Mutations in a minibinder designed against RsfS

The target is the ribosomal silencing factor RsfS from Planctomycetaceae.

Target sequence: MTNATQTRVSKTDGQVTAIRSEAVVQRALENACRIANVCDEYRGLDTVVLDLTQVTPLFDYFVVTTGKSRRQLHAIADHSDDAMRDVGSQRRSTSGYETEWVCQDYGDVVLHVFSPDARNLYDLENLWADAPRVDWQAAVNNA

Starting binder sequence: SELEEMLKYLKDILKRLQEFNEELIQIRREGGLSEEEEEEIESNEKPAKKLMKPVQKRIKEVEEKIERERQ

Here is the predicted structure of the unmutated complex.
């Protein structure tokens, strides 16, 4: 039995089911590294994986990368979605697909694909400065 | 504009943090929490509360930039 139980604090029958399980967080990490690998395969620049699990209850991991053109932003977003779909993770929402900031939310992982100018403007990394960075390349290499 | 999209994003983050705090308040009101459950709730509550001020500050900064561009 795969443990897919949500562990975030949630409003469910008055029960405290909201604390993250180790298994759910580990799968989220694997998915974040999977997306980061796609970003690298499609030549995304300055790809980082932010570990938000100890910083906020709202998210587990962000993957942030940069594309130089709208075609590249779309390629990264589309192929990341394919990779997540292949492992049974359904996209909850996409915003900004036709803009310089594409945001794909899978619940456990959120992919942020920026143009260079948009990345500097939004400055998400500074907003989440307390979040540790994941060595996602080491994780991929150990597979 | 990109500033307006940034503002929407920040306001959504703030709204979700507020909703999370309301959920924690509800869970505590229902009671029956073990010591371990209380500690886990606190470990999620502290970071969420800590994040609210930086998000509010960033919202204010973006609103000021939008106003300056209109002048």
């Amino acid at each position: 039995m795969t443990n897919a139980t949500q562990t975030r604090v949630s409003k469910t029958d008055g029960q405290v089911t909201a604390i993250r399980s180790e298994a759910v967080v580990q799968r989220a990490l694997e998915n974040a590294c999977r997306i980061a690998n796609v970003c690298d395969e499609y030549r995304g620049l300055d790809t980082v994986v932010l570990d938000l699990t100890q910083v906020t209850p709202l998210f587990d991991y962000f993957v942030v990368t940069t594309g130089k053109s709208r075609r590249q932003l779309h390629a990264i977003a589309d192929h990341s979605d394919d990779a997540m779909r292949d492992v049974g993770s359904q996209r909850r929402s996409t915003s900004g697909y036709e803009t310089e900031w594409v945001c794909q939310d899978y619940g456990d992982v959120v992919l942020h694909v920026f143009s260079p100018d948009a990345r500097n403007l939004y400055d998400l990394e500074n907003l989440w400065a307390d979040a540790p960075r994941v060595d996602w390349q080491a994780a991929v290499n150990n597979a | 504009s990109e500033l307006e999209e940034m503002l929407k994003y920040l306001k959504d983050i703030l709204k979700r943090l507020q909703e999370f705090n309301e959920e924690l308040i509800q869970i505590r009101r229902e009671g029956g929490l073990s010591e371990e459950e209380e500690e886990e709730i606190e470990s999620n509550e502290k970071p969420a509360k800590k994040l609210m001020k930086p998000v509010q500050k960033r919202i204010k900064e973006v609103e000021e930039k939008i106003e300056r561009e209109r002048q």

All structures and effects on binding described here are computational predictions rather than measurements.

Round 1 introduces L17F and E30Q in the binder's first helix and R58Q in its second. L17 rests on target L58, E30 has no stable contact, and R58 hydrogen-bonds to the backbone of target Y122. The variant is predicted to bind less strongly than the starting design, which is retained. It cannot be placed reliably on the target, so no contact explains the decline.

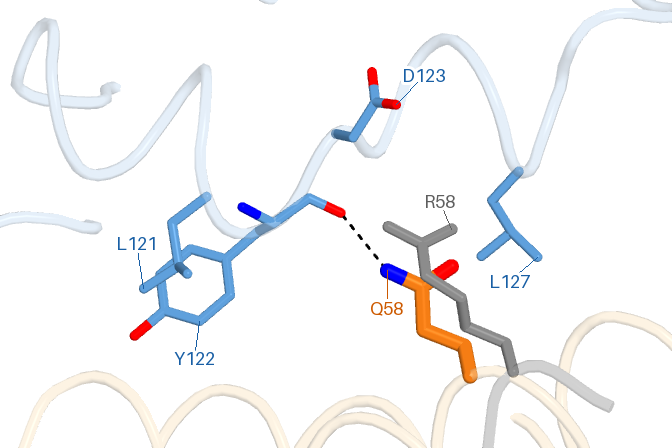
R58Q near target L121, Y122, D123 and L127, with the old side chain gray, the new one orange and target residues blue. The close-ups each come from a single predicted structure, whose polar contacts are dashed; the text follows the consensus of the predictions, so the two can differ.

Round 2 combines Y9V and E37Y. In the first helix, Y9 lies against target W101, H112 and L124, while in the second, E37 meets target V16. The pair is predicted to weaken binding and is dropped. No dependable binding position emerges, though valine may be too short to cover the surface that tyrosine reaches.

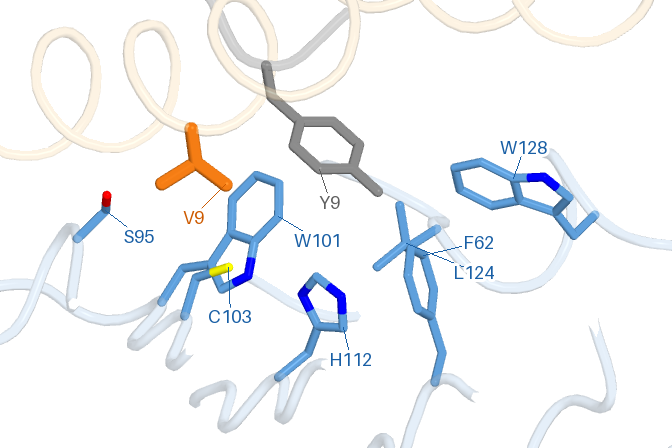
Y9V near target W101, H112 and L124.

Round 3 makes E2M and N44Q. E2 forms a backbone hydrogen bond to target Y122 but sits near the like charge of target E100. N44, in the second helix, touches target V9. Compared with the starting design, predicted binding is judged better, and this becomes the best design so far. M2 keeps the hydrogen bond and packs against target E100, A118, L121 and Y122. Q44 reaches target R8 and bonds to the backbone of target V9. Relief of charge repulsion, nonpolar packing and glutamine's longer reach could all contribute.

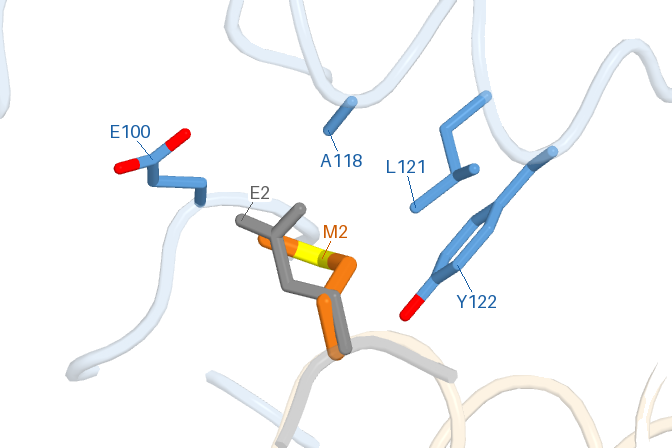
E2M near target E100, A118, L121 and Y122.

Round 4 tests S43N at a second-helix position with no lasting target contact. With S43N, the modelled binder holds the target about as firmly, and serine is kept. N43 also stays off the target, which probably explains the indifference.

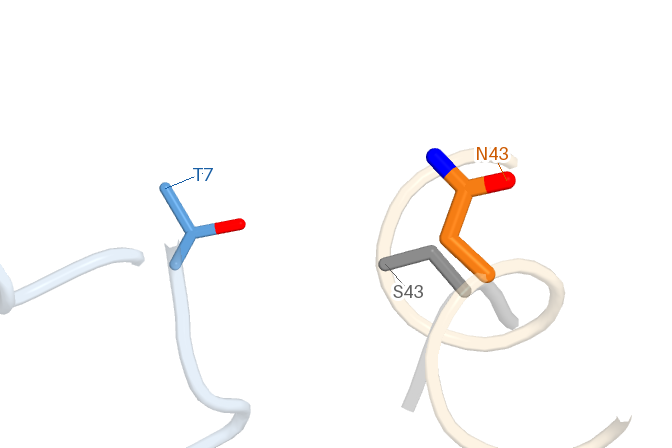
S43N near target T7.

Round 5 brings L3F, Y9R and L17M to the first helix. L3 touches target L121, Y9 covers target W101, H112 and L124, and L17 meets target L58. Predicted engagement of the target wanes, and the mutations are discarded. The modelled arrangement is too uncertain to read. Placing arginine's charge on a largely nonpolar patch may be costly, but its effect is not isolated.

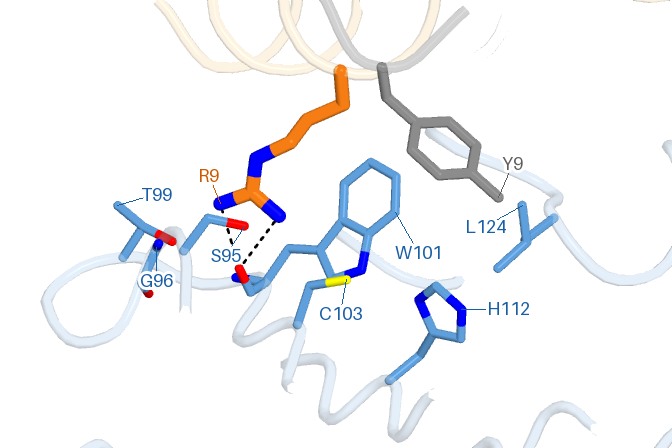
Y9R near target W101, H112 and L124.

Round 6 applies E5L, R16V and E40S. E5 contacts target W101, R16 lies along target L58 and F59, and E40 grazes target V9 and A18. This variant is expected to bind less strongly and is set aside. Again the complex has no trustworthy geometry. One possibility is that valine cannot replace the long stem of arginine against the target's nonpolar loop residues.

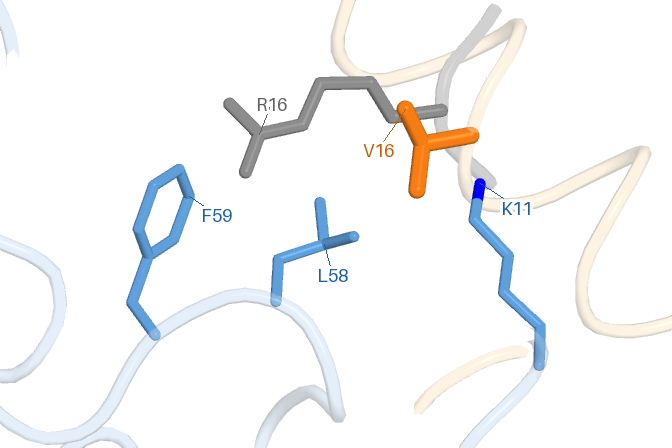
R16V near target K11, L58 and F59.

Round 7 makes M6F alone, where the first-helix methionine rests on target Y122. M6F is predicted to strengthen binding and is carried forward. F6 contacts target W101 and L124 as well as Y122. Binder R58 gains a hydrogen bond to the backbone of target D123, although binder K50 loses its salt bridge to target D130. The broad ring probably fills this aromatic, nonpolar site better than a flexible methionine.

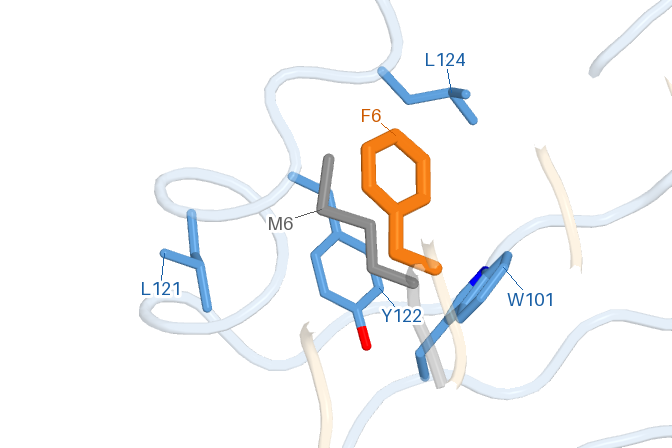
M6F near target W101, L121, Y122 and L124.

Round 8 reverses a second-helix charge with E40K, at a residue that now has no steady partner. Against the best design so far, computed binding is judged equivalent, so E40 stays. K40 only brushes target V16, suggesting that charge here matters little at this stage.

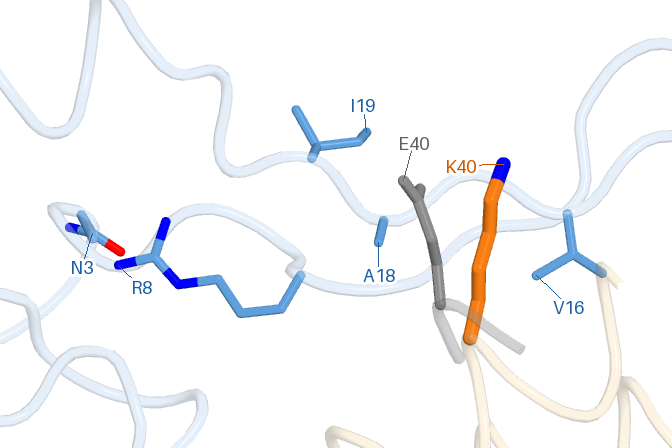
E40K near target V16, A18 and I19.

Round 9 replaces two second-helix prolines through P47I and P54I. P47 sits on target V55, and P54 skims target L127. With both mutations, the binder is expected to hold the target more firmly, and both are adopted. I47 spans target V55 and T56, while I54 remains a marginal contact. The salt bridge from binder K50 to target D130 returns. Proline lacks the backbone NH needed for helical hydrogen bonding, so a more regular helix may matter alongside the added packing.

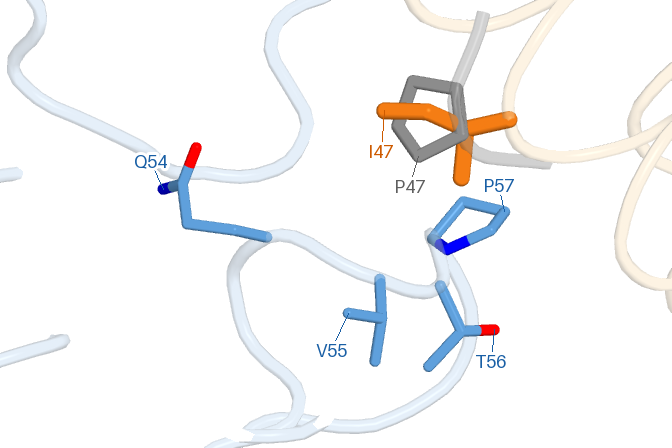
P47I near target Q54, V55, T56 and P57.

Round 10 tests I13T in the first helix, where isoleucine lightly touches target L58 and W128. Predicted engagement falls sharply, and I13 is retained. T13 keeps only the faint contact with target L58, and binder I47 loses target V55. Threonine may be too short to fill this space, although such light contacts do not fully explain so large a drop.

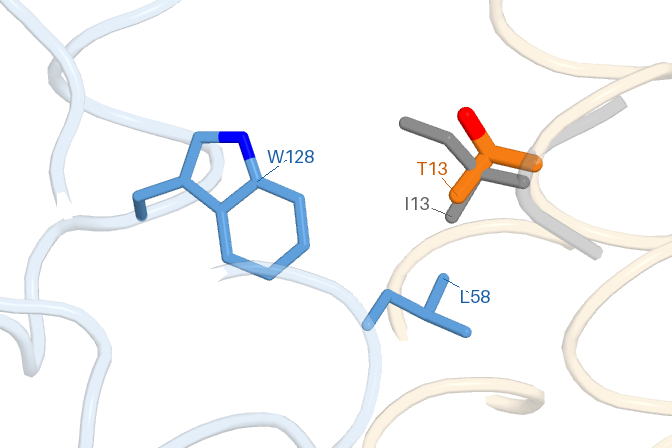
I13T near target L58 and W128.

Round 11 shortens two side chains with L24V and L51A. In the first helix, L24 touches target V9, and in the second, L51 lies against target T56 and W128. The variant is predicted to bind far more strongly and becomes the best design so far. V24 has no steady target contact, whereas A51 keeps both of leucine's partners. Binder I27, E37 and I47 gain contacts with target V16, A18 and Q54, respectively. Less bulk may let the helices settle more closely, but the two mutations cannot be credited separately.

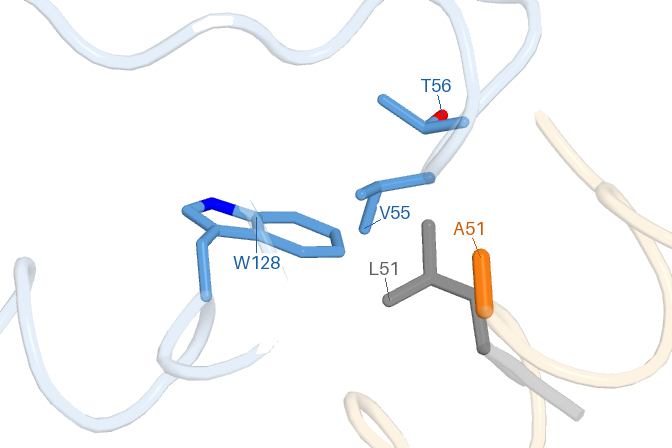
L51A near target V55, T56 and W128.

Round 12 replaces three glutamates through E5I, E37L and E38K. E5 grazes target W101 and Y122, E37 touches target A18, and E38 has no regular partner. Together they are predicted to strengthen binding, and all are kept. I5 packs on target W101, L37 lies along the target strand at V16, T17 and A18, and K38 stays clear. Binder E40 now hydrogen-bonds to the backbone of target I19 and R20. Nonpolar side chains plausibly suit these surfaces better than carboxylates, which are costly to shield from water.

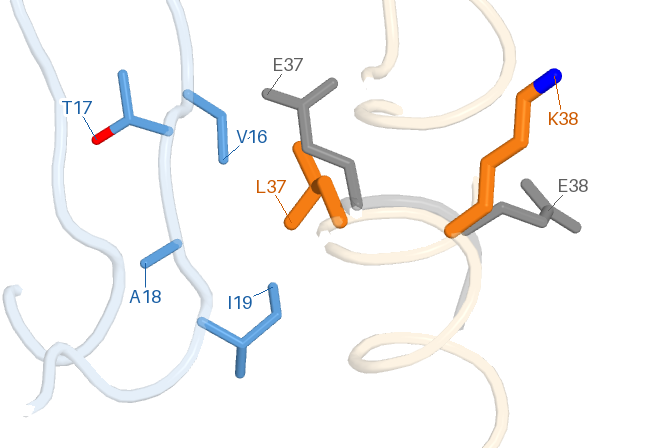
E37L and E38K near target V16, T17, A18 and I19.

Round 13 pairs E40R with A51I. E40 contacts target I19 and bonds to the backbone there and at target R20, while A51 meets target T56 and W128. Relative to the best design so far, predicted binding is judged worse, and neither is kept. R40 loses the hydrogen bonds, I51 retains only target W128, and binder L37 leaves the target strand. Arginine's side chain cannot accept those bonds, which were absent when lysine was tolerated here, and isoleucine may restore unwanted bulk.

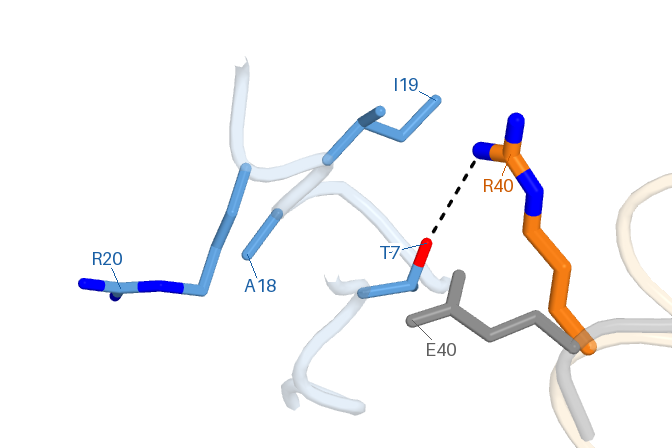
E40R near target A18, I19 and R20.

Round 14 combines I13Q and R58Q. I13 now packs against target L58 and F59. Binder R58 touches target L127 and bonds to the backbone of target Y122 and D123. The modelled binder holds the target about as firmly, so the best design so far stands. Q13 keeps target F59, and Q58 keeps target L127 without the hydrogen bonds. Those bonds thus appear dispensable in this combination, and glutamine's length may supply packing at position 13 that threonine could not.

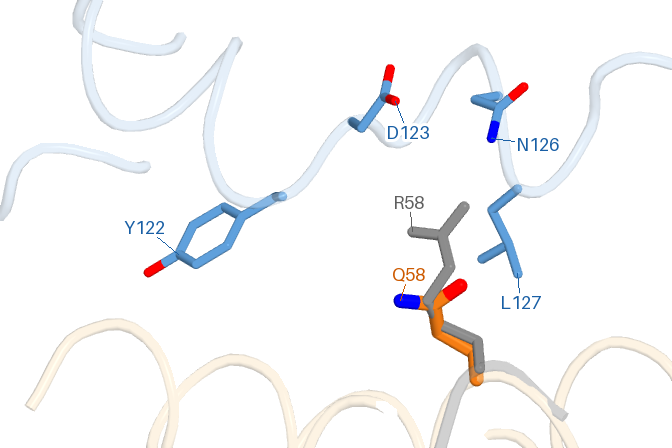
R58Q near target Y122, D123, N126 and L127.

Round 15 makes F6L and L10F in the first helix. F6 sits against target W101 and Y122, and L10 just reaches target L127. Computed engagement drops steeply, and the pair is rejected. L6 keeps both partners and F10 packs on target L127, but binder V55 loses target W128 and binder R58 loses its bond to target D123. Leucine may fill the aromatic site less well, or the ring at position 10 may push the second helix away.

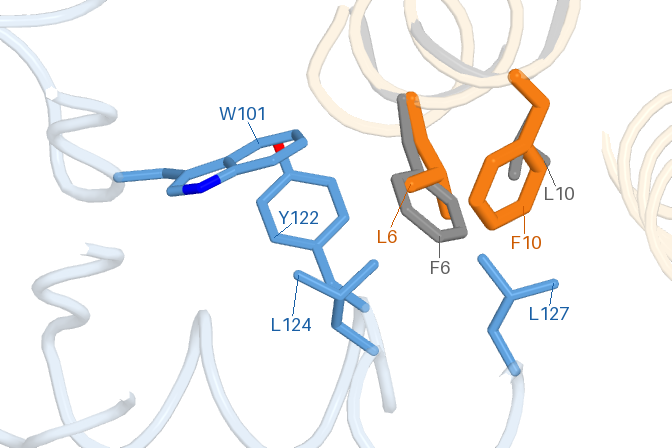
F6L and L10F near target W101, Y122, L124 and L127.

Round 16 introduces M2Y, F20V and I47D. M2 covers target A118, L121 and Y122, F20 in the first helix touches target I19 and P57, and I47 spans target Q54, V55 and T56. The variant is predicted to bind less strongly and is not retained. Y2 adds contacts, including a hydrogen bond to target E100, but V20 keeps only target P57 and D47 only target V55. Lost nonpolar packing and a charge against the target loop may outweigh any gain.

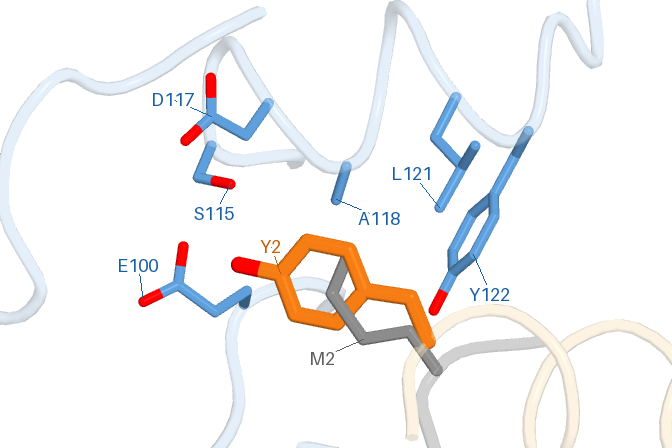
M2Y near target E100, D117, A118, L121 and Y122.

Round 17 tests I47T and R58L. I47 lies along target Q54 to T56, while R58 contacts target L127 and bonds to the backbone of target Y122 and D123. The pair is predicted to weaken binding greatly and is dropped. T47 loses target Q54, L58 in the binder keeps only target L127, and binder L37 loses target T17 and A18. Since Q58 lacked the same hydrogen bonds without a clear penalty, poorer packing at position 47 or leucine's lack of polarity may be responsible.

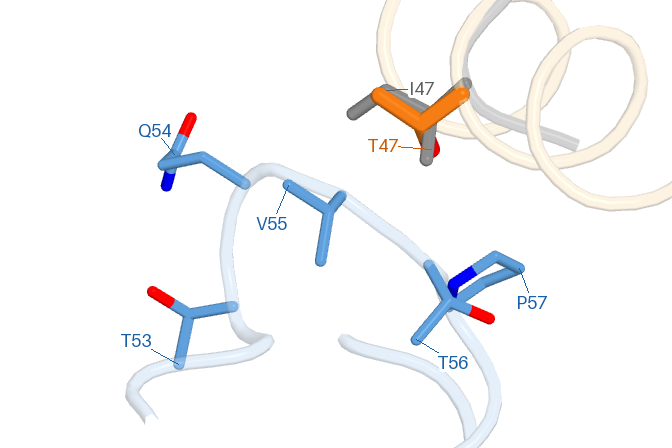
I47T near target Q54, V55, T56 and P57.

The overall best design is that of round 12, carrying E2M, E5I, M6F, L24V, E37L, E38K, N44Q, P47I, L51A and P54I. It has a confidently modelled interface and is predicted to bind far better than the starting design.

Final binder sequence: SMLEIFLKYLKDILKRLQEFNEEVIQIRREGGLSEELKEEIESQEKIAKKAMKIVQKRIKEVEEKIERERQ

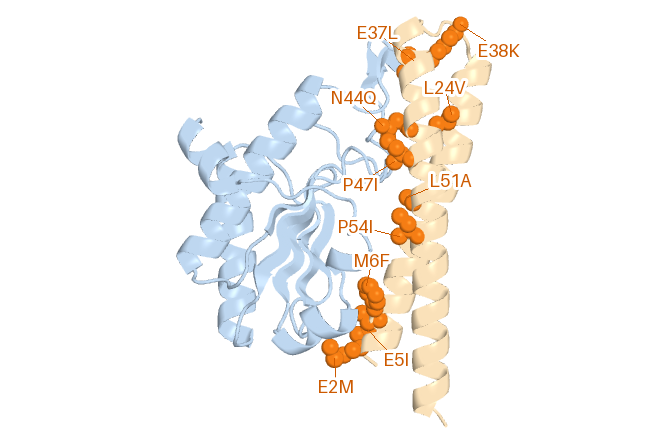
The whole final complex, with the target pale blue, the binder pale orange and side chains that differ from the start as orange spheres.

The predictions favor nonpolar coverage of the target's W101, L121 and Y122 surface by binder M2, L3, I5, F6 and Y9, with the clearest support for phenylalanine at position 6. The target loop from Q54 to F59 appears to suit sizeable side chains, supplied by binder I13, R16, L17, F20 and I47. Small A51 fits beside target T56 and W128, and L37 lies on the target strand at V16 to A18. Polar contacts complete the interface, with binder E40 and Q44 bonding near target R20, K50 pairing with target D130, and R58, where glutamine may also serve, bonding to the target backbone.

The predictions argue most directly against threonine at binder position 13. On the weaker evidence of combined mutations, they also disfavor an acidic residue facing target E100, prolines at binder positions 47 and 54, short polar side chains at 47, added bulk at 10 or 51, and replacement of Y9.